The binder covers a surface made of a loop rich in aspartate and proline, the helix that follows it, and a neighbouring stretch of chain. This surface belongs to a YCII-related domain-containing protein from Microbacterium sp. All structures here are computer models, and every effect on binding is predicted from them, not measured.

Target sequence: MTTYLVLYRRPAAAPDPMADPDPQAMAEGKAAWGAWLRGAGDAVVDFGSPTFPVEPAEGPDRISGFTILQAGSRAELEWLLSTHPHRTEGSFEVHAFARPPGA

Starting minibinder, 86 residues: SLEEEAEEIAKEFMKEVREEMGFGDLMNPEFSDPYIDFLKKRKELKEKAKSGEISEEELRRRLEELLEEFRRAYEEFRRRQEERRQ

The two are predicted to dock like this:
Amino acid sequence: MTTYLVLYRRPAAAPDPMADPDPQAMAEGKAAWGAWLRGAGDAVVDFGSPTFPVEPAEGPDRISGFTILQAGSRAELEWLLSTHPHRTEGSFEVHAFARPPGA
Amino acid sequence: SLEEEAEEIAKEFMKEVREEMGFGDLMNPEFSDPYIDFLKKRKELKEKAKSGEISEEELRRRLEELLEEFRRAYEEFRRRQEERRQ
């Protein structure tokens, strides 16, 4: 079992969806993210949160949030991300946590 | 234009929400339905102003009332969360 920090990334030029949220889009997003979370079950270590750059983003995309997942294999992790609602809005940056001592 | 000004006024009130309320709270299942309802009412008021049904002054007044109602709901949600942690 390996734990991963997963960073959500999106195009830097895309409008900030939190600046003027649409209620229908928010309800649809809530439903899709909720369904994914229920399917992922114990694979989700931390829901995460959206994040915003403190300094302006310099590249073509920016980090827009995070989650912490656990999976028993790379295949399981890849399946989890392939079904994730964010996949249609951007990409994922994946980092394995270092194994804690005595784990 | 009427449309541009109504859009900016509605965004102004979203800045207050973002400054006062945690995103994790807004997406918490126990509070996200009130948040979505707030967004629906905000959109309805914005559309009335864009069509000319209400003035910019009336839009601001109604959004202030809506935000106060939403702020009270948020404070109640926060109080319940604090009670569970105690």

The starting design is the first reference, against which mutations are judged until a variant replaces it. Its helix 3 lays Tyr35, Ile36 and Leu39 across a nonpolar patch formed by target Pro21, Pro23, Met26 and Ala27. Around that patch, binder Arg42 and Lys46 pair with target Asp20, binder Lys43 with target Asp22, and binder Asp33 with target Lys30.

Trial 1, Met14→Phe in binder helix 1, is disfavored by the calculation. Either side chain rests on target Pro21. Binder Met27 gains target Pro50, but the salt bridge from binder Arg18 to target Asp16 disappears, which may be the cost of fitting a rigid ring into this pose.

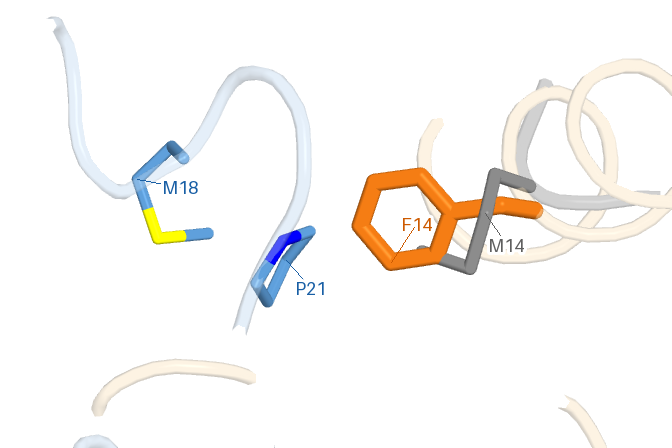
Met14→Phe near target Met18 and Pro21, with the old binder laid onto the new pose; the old side chain is gray, the new one orange and target residues blue. Throughout, dashed lines are the polar contacts of just the one model drawn; the discussion ignores those that don't recur across predictions.

Trial 2 combines Arg18→Trp/Phe23→Ile/Leu39→Met/Arg42→Met and is predicted to be severely damaging. The variant cannot be placed reliably, so its contacts are unknown. It lacks the arginines that paired with target Asp16 and Asp20 and the ring that lay against target Met18 and Pro50, but no single mutation can be blamed.

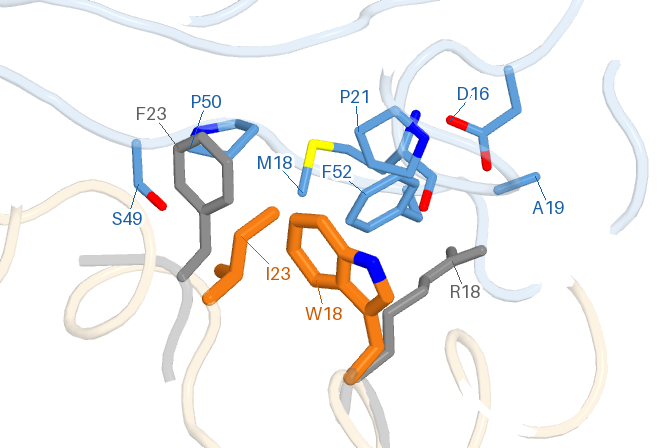
Phe23→Ile and Arg18→Trp laid onto the earlier pose, near target Asp16, Met18, Pro50 and Phe52.

In trial 3, Leu39→His in helix 3 is predicted to be tolerated, with no gain, and is not kept. Leucine touches target Pro21, Pro23 and Met26, whereas the more polar histidine retains only Pro21. The binder shifts and its Phe23 reaches target Tyr8 and Trp33, possibly offsetting the loss.

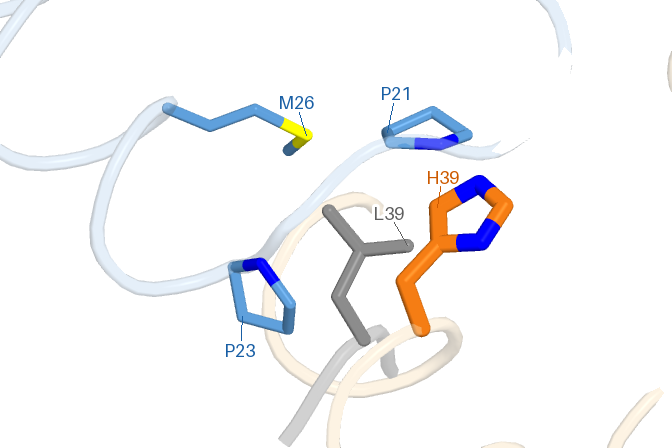
Leu39→His beside target Pro21, Pro23 and Met26.

Trial 4, Met14→Tyr/Phe23→Val/Arg42→Asn/Lys46→Tyr, underperforms in silico. No dependable model of the complex emerges. Removing the positive charges that met target Asp20 and shrinking binder residue 23 are plausible causes, though their effects cannot be separated.

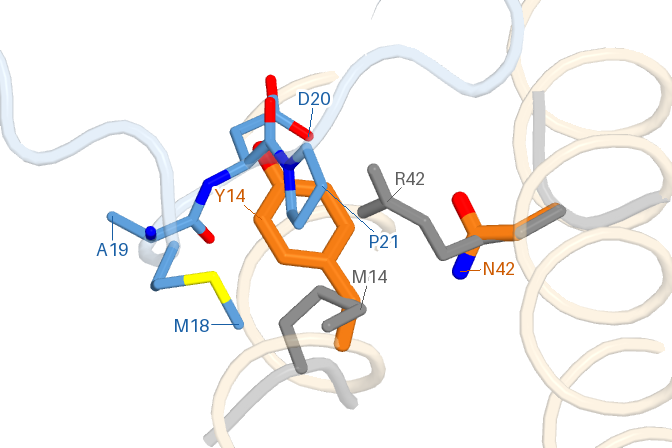
Met14→Tyr and Arg42→Asn laid onto the earlier pose, near target Met18, Ala19, Asp20 and Pro21.

Trial 5 makes Glu7→Arg in helix 1 and comes out level in silico, so the reference stands. The glutamate sits near the like charge of target Asp20, while the arginine only grazes that residue. Relieving this repulsion without forming a salt bridge seems to be worth little.

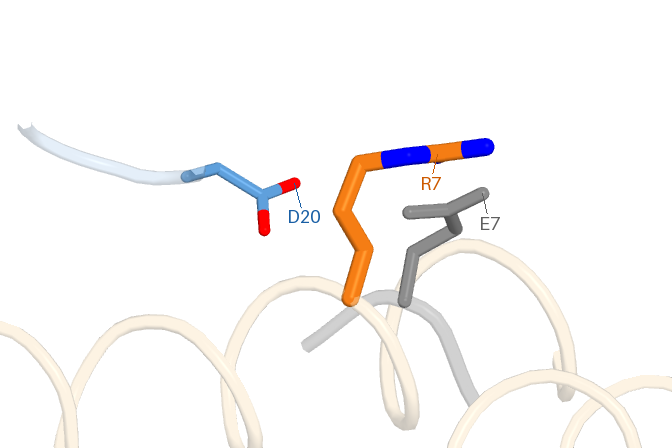
Glu7→Arg beside target Asp20.

In trial 6, Phe23→Tyr in helix 2 is favored by the calculation and enters the reference. Phenylalanine lies against target Met18 and Pro50. Tyrosine keeps Met18, trades Pro50 for target Phe52 and hydrogen-bonds to target Asp16, which loses its salt bridge to binder Arg18. Binder Leu26 and Met27 also close in on target Met18. The hydroxyl probably helps by giving the ring a polar partner without sacrificing its broad packing face.

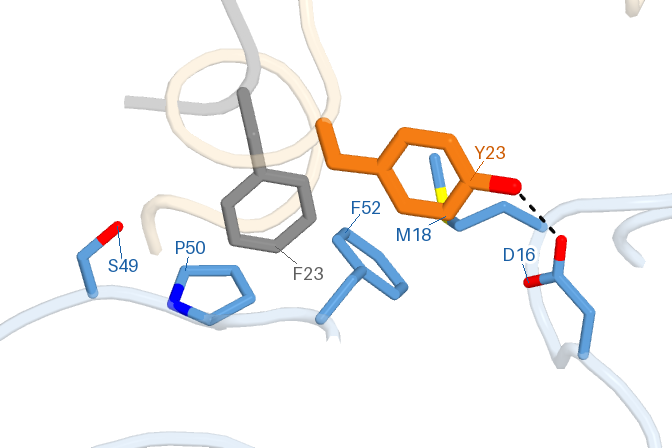
Phe23→Tyr among target Asp16, Met18, Ser49, Pro50 and Phe52.

Trial 7, Ala73→Ile in helix 4, outperforms the reference in silico and is carried forward. Neither residue makes lasting contact with the target, yet the pose moves. Binder Tyr23 now meets target Tyr8 and Trp33, binder Arg18 regains its bridge to target Asp16, and binder Glu7 leaves target Asp20. The larger side chain may alter packing within the binder, but any such effect is indirect.

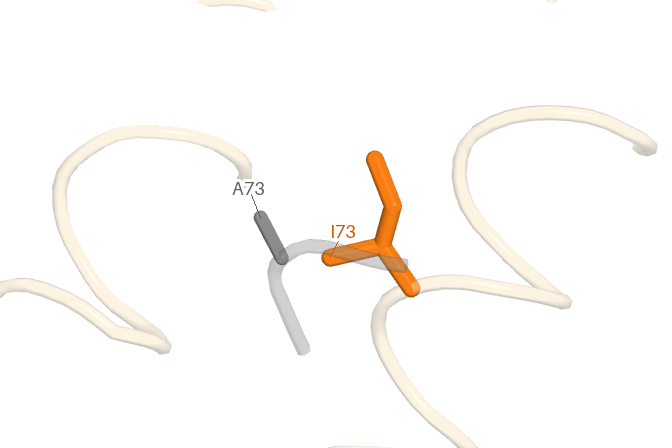
Ala73→Ile, with no target residue close enough to draw.

Trial 8 introduces Lys40→Met in helix 3, which the calculation neither favors nor disfavors. Both side chains lean on target Pro23, suggesting that this contact uses the lysine's carbon chain more than its charge. Lysine stays.

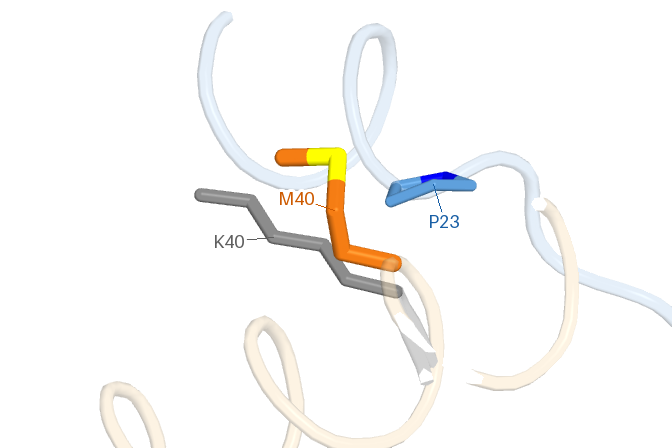
Lys40→Met beside target Pro23.

In trial 9, Met21→Leu in the binder loop after helix 1 is predicted to be advantageous and joins the reference. Methionine presses on target Met18, whereas leucine only brushes target Ser49 and Pro50. These contacts do not explain the gain.

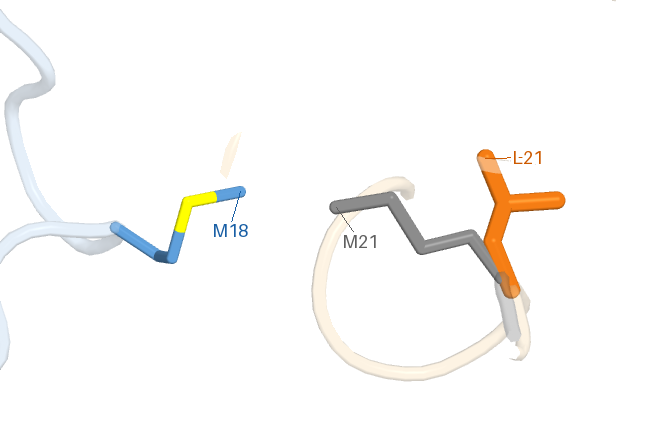
Binder Met21→Leu near target Met18.

Trial 10, Glu19→Tyr/Tyr35→His/Leu39→Phe/Arg42→Met, is strongly disfavored by the calculation. In the reference, these positions cover target Phe52 and the patch at Pro21, Pro23 and Met26, and supply a salt bridge to target Asp20. The variant's placement is too uncertain to show what survives. Like the other combinations that replace binder Arg42, it fares poorly, but none isolates that arginine.

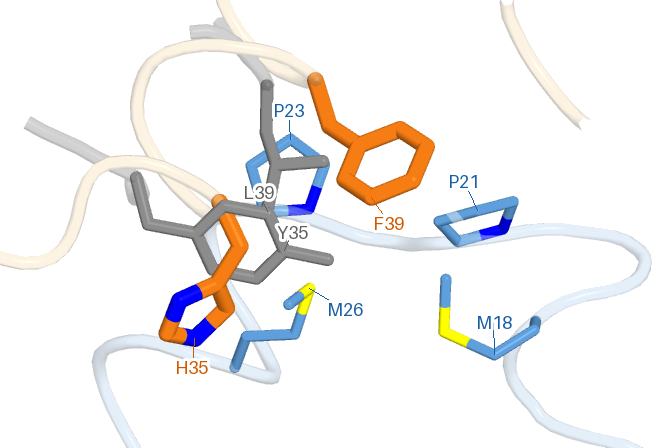
Leu39→Phe and Tyr35→His with target Met18, Pro21, Pro23 and Met26.

Lys40→Tyr, in trial 11, is predicted to be tolerated and leaves the reference unchanged. The ring sits on target Pro23 as the lysine does, and its extra surface finds no further steady partner.

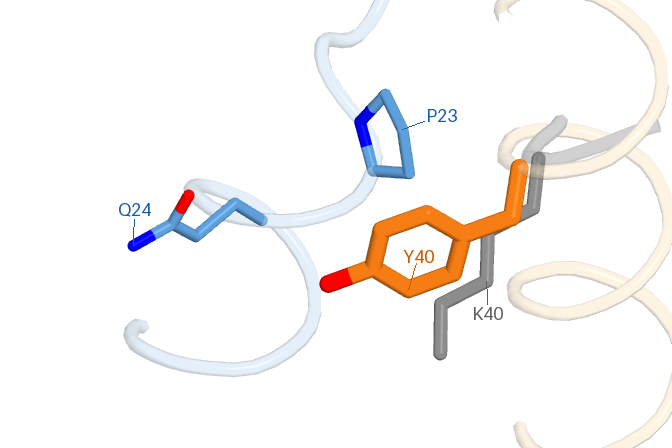
Lys40→Tyr beside target Pro23 and Gln24.

Trial 12 places Gly22→Asn in the binder loop and underperforms by a wide margin in silico. Glycine skims target Gly48, Ser49 and Pro50, while asparagine holds no stable contact. Binder Glu19 loses target Phe52, and binder Tyr23 exchanges target Tyr8 for Met18. The loop probably needs glycine's small size or backbone freedom to lie this close and seat the adjacent tyrosine.

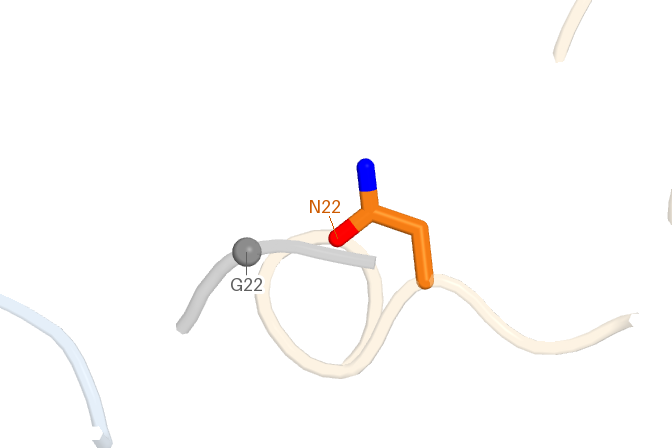
Gly22→Asn, with the old binder laid onto the new pose and no target residue close enough to draw.

Trial 13 combines Met14→Phe/Glu16→Lys/Tyr35→Phe/Leu59→Phe, is favored by the calculation, and becomes the reference. Binder Phe14 keeps the contact with target Pro21. Binder Phe35, lacking the hydroxyl, holds target Met26 and swaps Pro21 for Met18, a suitably nonpolar setting. Binder Val17 also reaches target Met18, while binder positions 16 and 59 make no steady target contact.

The gain comes despite like charges approaching, binder Glu7 to target Asp20 and binder Arg18 to target Arg62. Credit belongs to the set. Met14→Phe alone is disfavored in trial 1, so either its context now differs or its companions outweigh it.

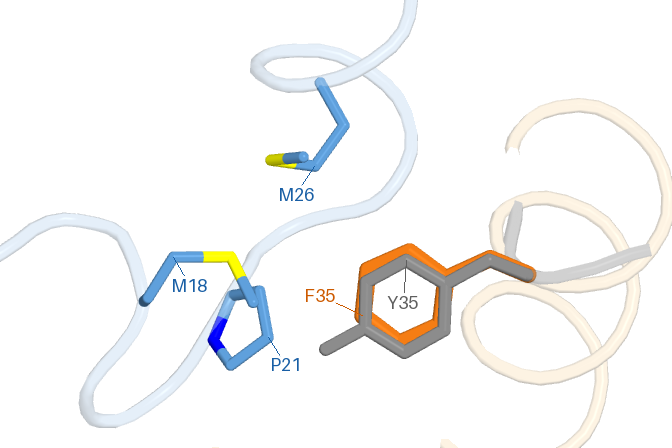
Tyr35→Phe among target Met18, Pro21 and Met26.

In trial 14, Tyr23→Leu is predicted to be damaging. The tyrosine nests among target Tyr8, Trp33, Phe47, Gly48, Ser49 and Pro50, with a hydrogen bond between its backbone and that of Gly48. Leucine preserves all of this except the contact with Tyr8, and binder Lys46 loses its bridge to target Asp20. The shorter side chain apparently cannot fill this aromatic pocket.

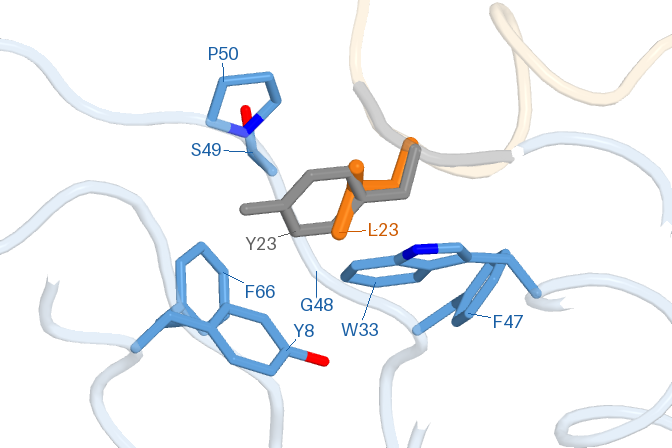
Tyr23→Leu among target Tyr8, Trp33, Phe47, Gly48 and Pro50.

Trial 15, Tyr23→Ile, is heavily disfavored by the calculation. Of the tyrosine's partners, only target Trp33 and Phe47 remain, and the backbone hydrogen bond is gone. Isoleucine branches right next to the main chain, which may hold the binder off target Gly48 and explain why it costs more than its isomer leucine.

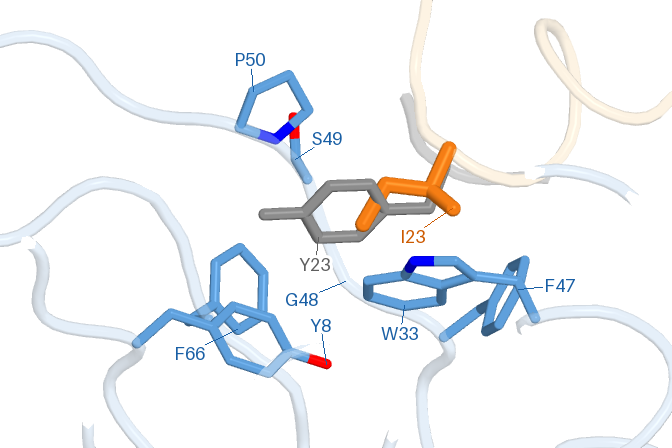
Tyr23→Ile among target Tyr8, Trp33, Phe47, Gly48 and Pro50.

With Leu39→Phe, trial 16 underperforms in silico. The ring touches target Pro21, Pro23 and Met26 just as leucine does, but binder Phe14 and Val17 lose target Pro21 and Met18, respectively. Added bulk on helix 3 seems to lift helix 1 away from the target loop.

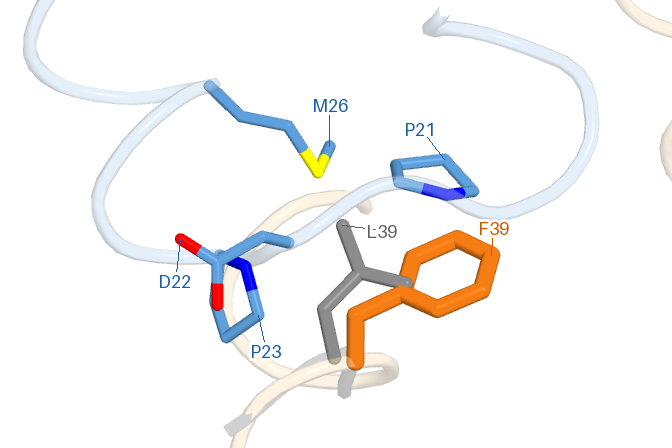
Leu39→Phe beside target Pro21, Asp22, Pro23 and Met26.

Trial 17, Glu4→Ser in helix 1, makes no appreciable difference in silico and is not adopted. Neither side chain engages the target, which fits the neutral result.

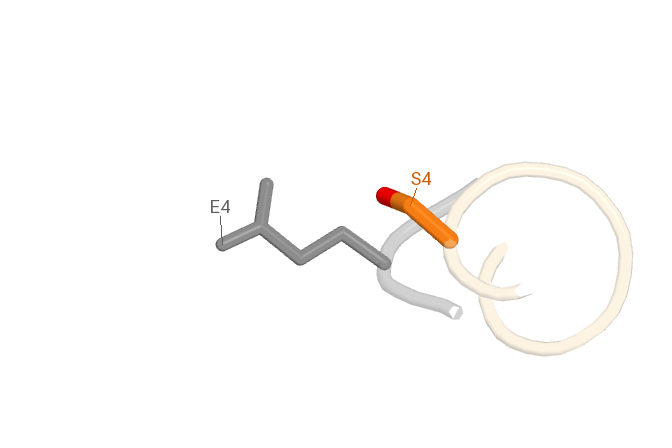
Glu4→Ser, with no target residue close enough to draw.

In trial 18, Phe14→Thr is predicted to be damaging. Phenylalanine rests on target Pro21, whereas threonine makes only glancing contact with target Met18, Ala19 and Pro21. Binder Val17 also loses target Met18. The like-charge approaches at binder Glu7 and Arg18 vanish, so the lost packing appears to matter more than that relief.

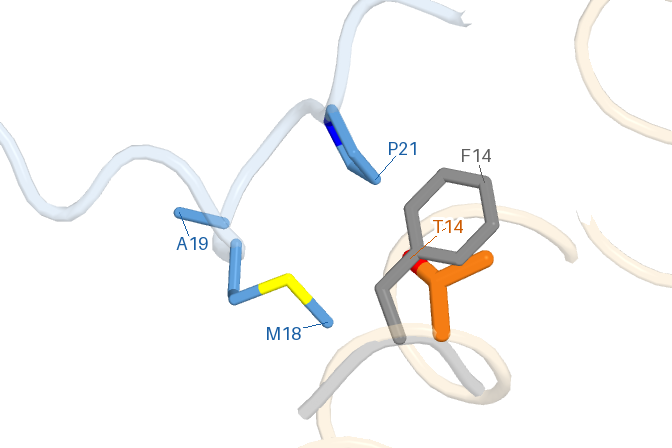
Phe14→Thr near target Met18, Ala19 and Pro21.

The best design overall is the reference from trial 13, which far outperforms the start in silico and has a confidently predicted interface. It carries Met14→Phe/Glu16→Lys/Met21→Leu/Phe23→Tyr/Tyr35→Phe/Leu59→Phe/Ala73→Ile.

Final sequence: SLEEEAEEIAKEFFKKVREELGYGDLMNPEFSDPFIDFLKKRKELKEKAKSGEISEEEFRRRLEELLEEFRRIYEEFRRRQEERRQ

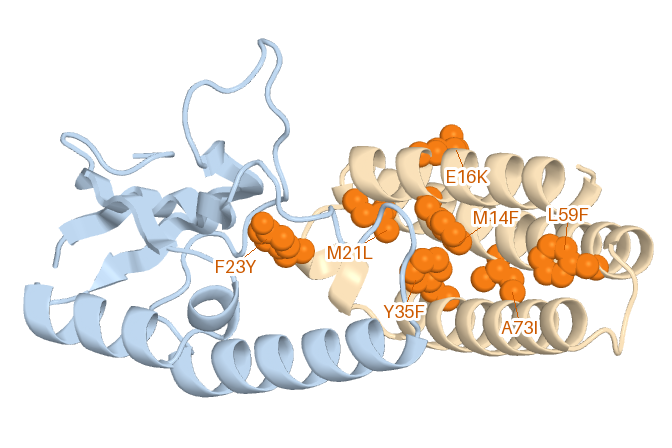
The whole final complex, with the target pale blue, the binder pale orange and side chains that differ from the start as orange spheres.

For this target, the predictions favor a tyrosine at binder position 23, reaching target Tyr8, Trp33 and Phe47 while its backbone bonds to target Gly48, with glycine just before it. They also favor nonpolar cover for target Met18, Pro21, Pro23 and Met26, supplied here by binder Phe14, Val17, Phe35, Ile36 and Leu39. The best model keeps complementary charges around this core: binder Arg18, Arg42, Lys43 and Lys46 face the target's aspartates, and binder Asp33 faces target Lys30, although none is tested alone. Binder Leu21 and Ile73 help for less evident reasons, while positions 4, 7 and 40 accept the substitutions tried.

On the binder, the calculations argue against leucine and especially isoleucine at 23, asparagine in place of Gly22, a small polar residue at 14, a phenyl ring at 39, and combined mutations that strip positive charge from opposite the target's acidic loop.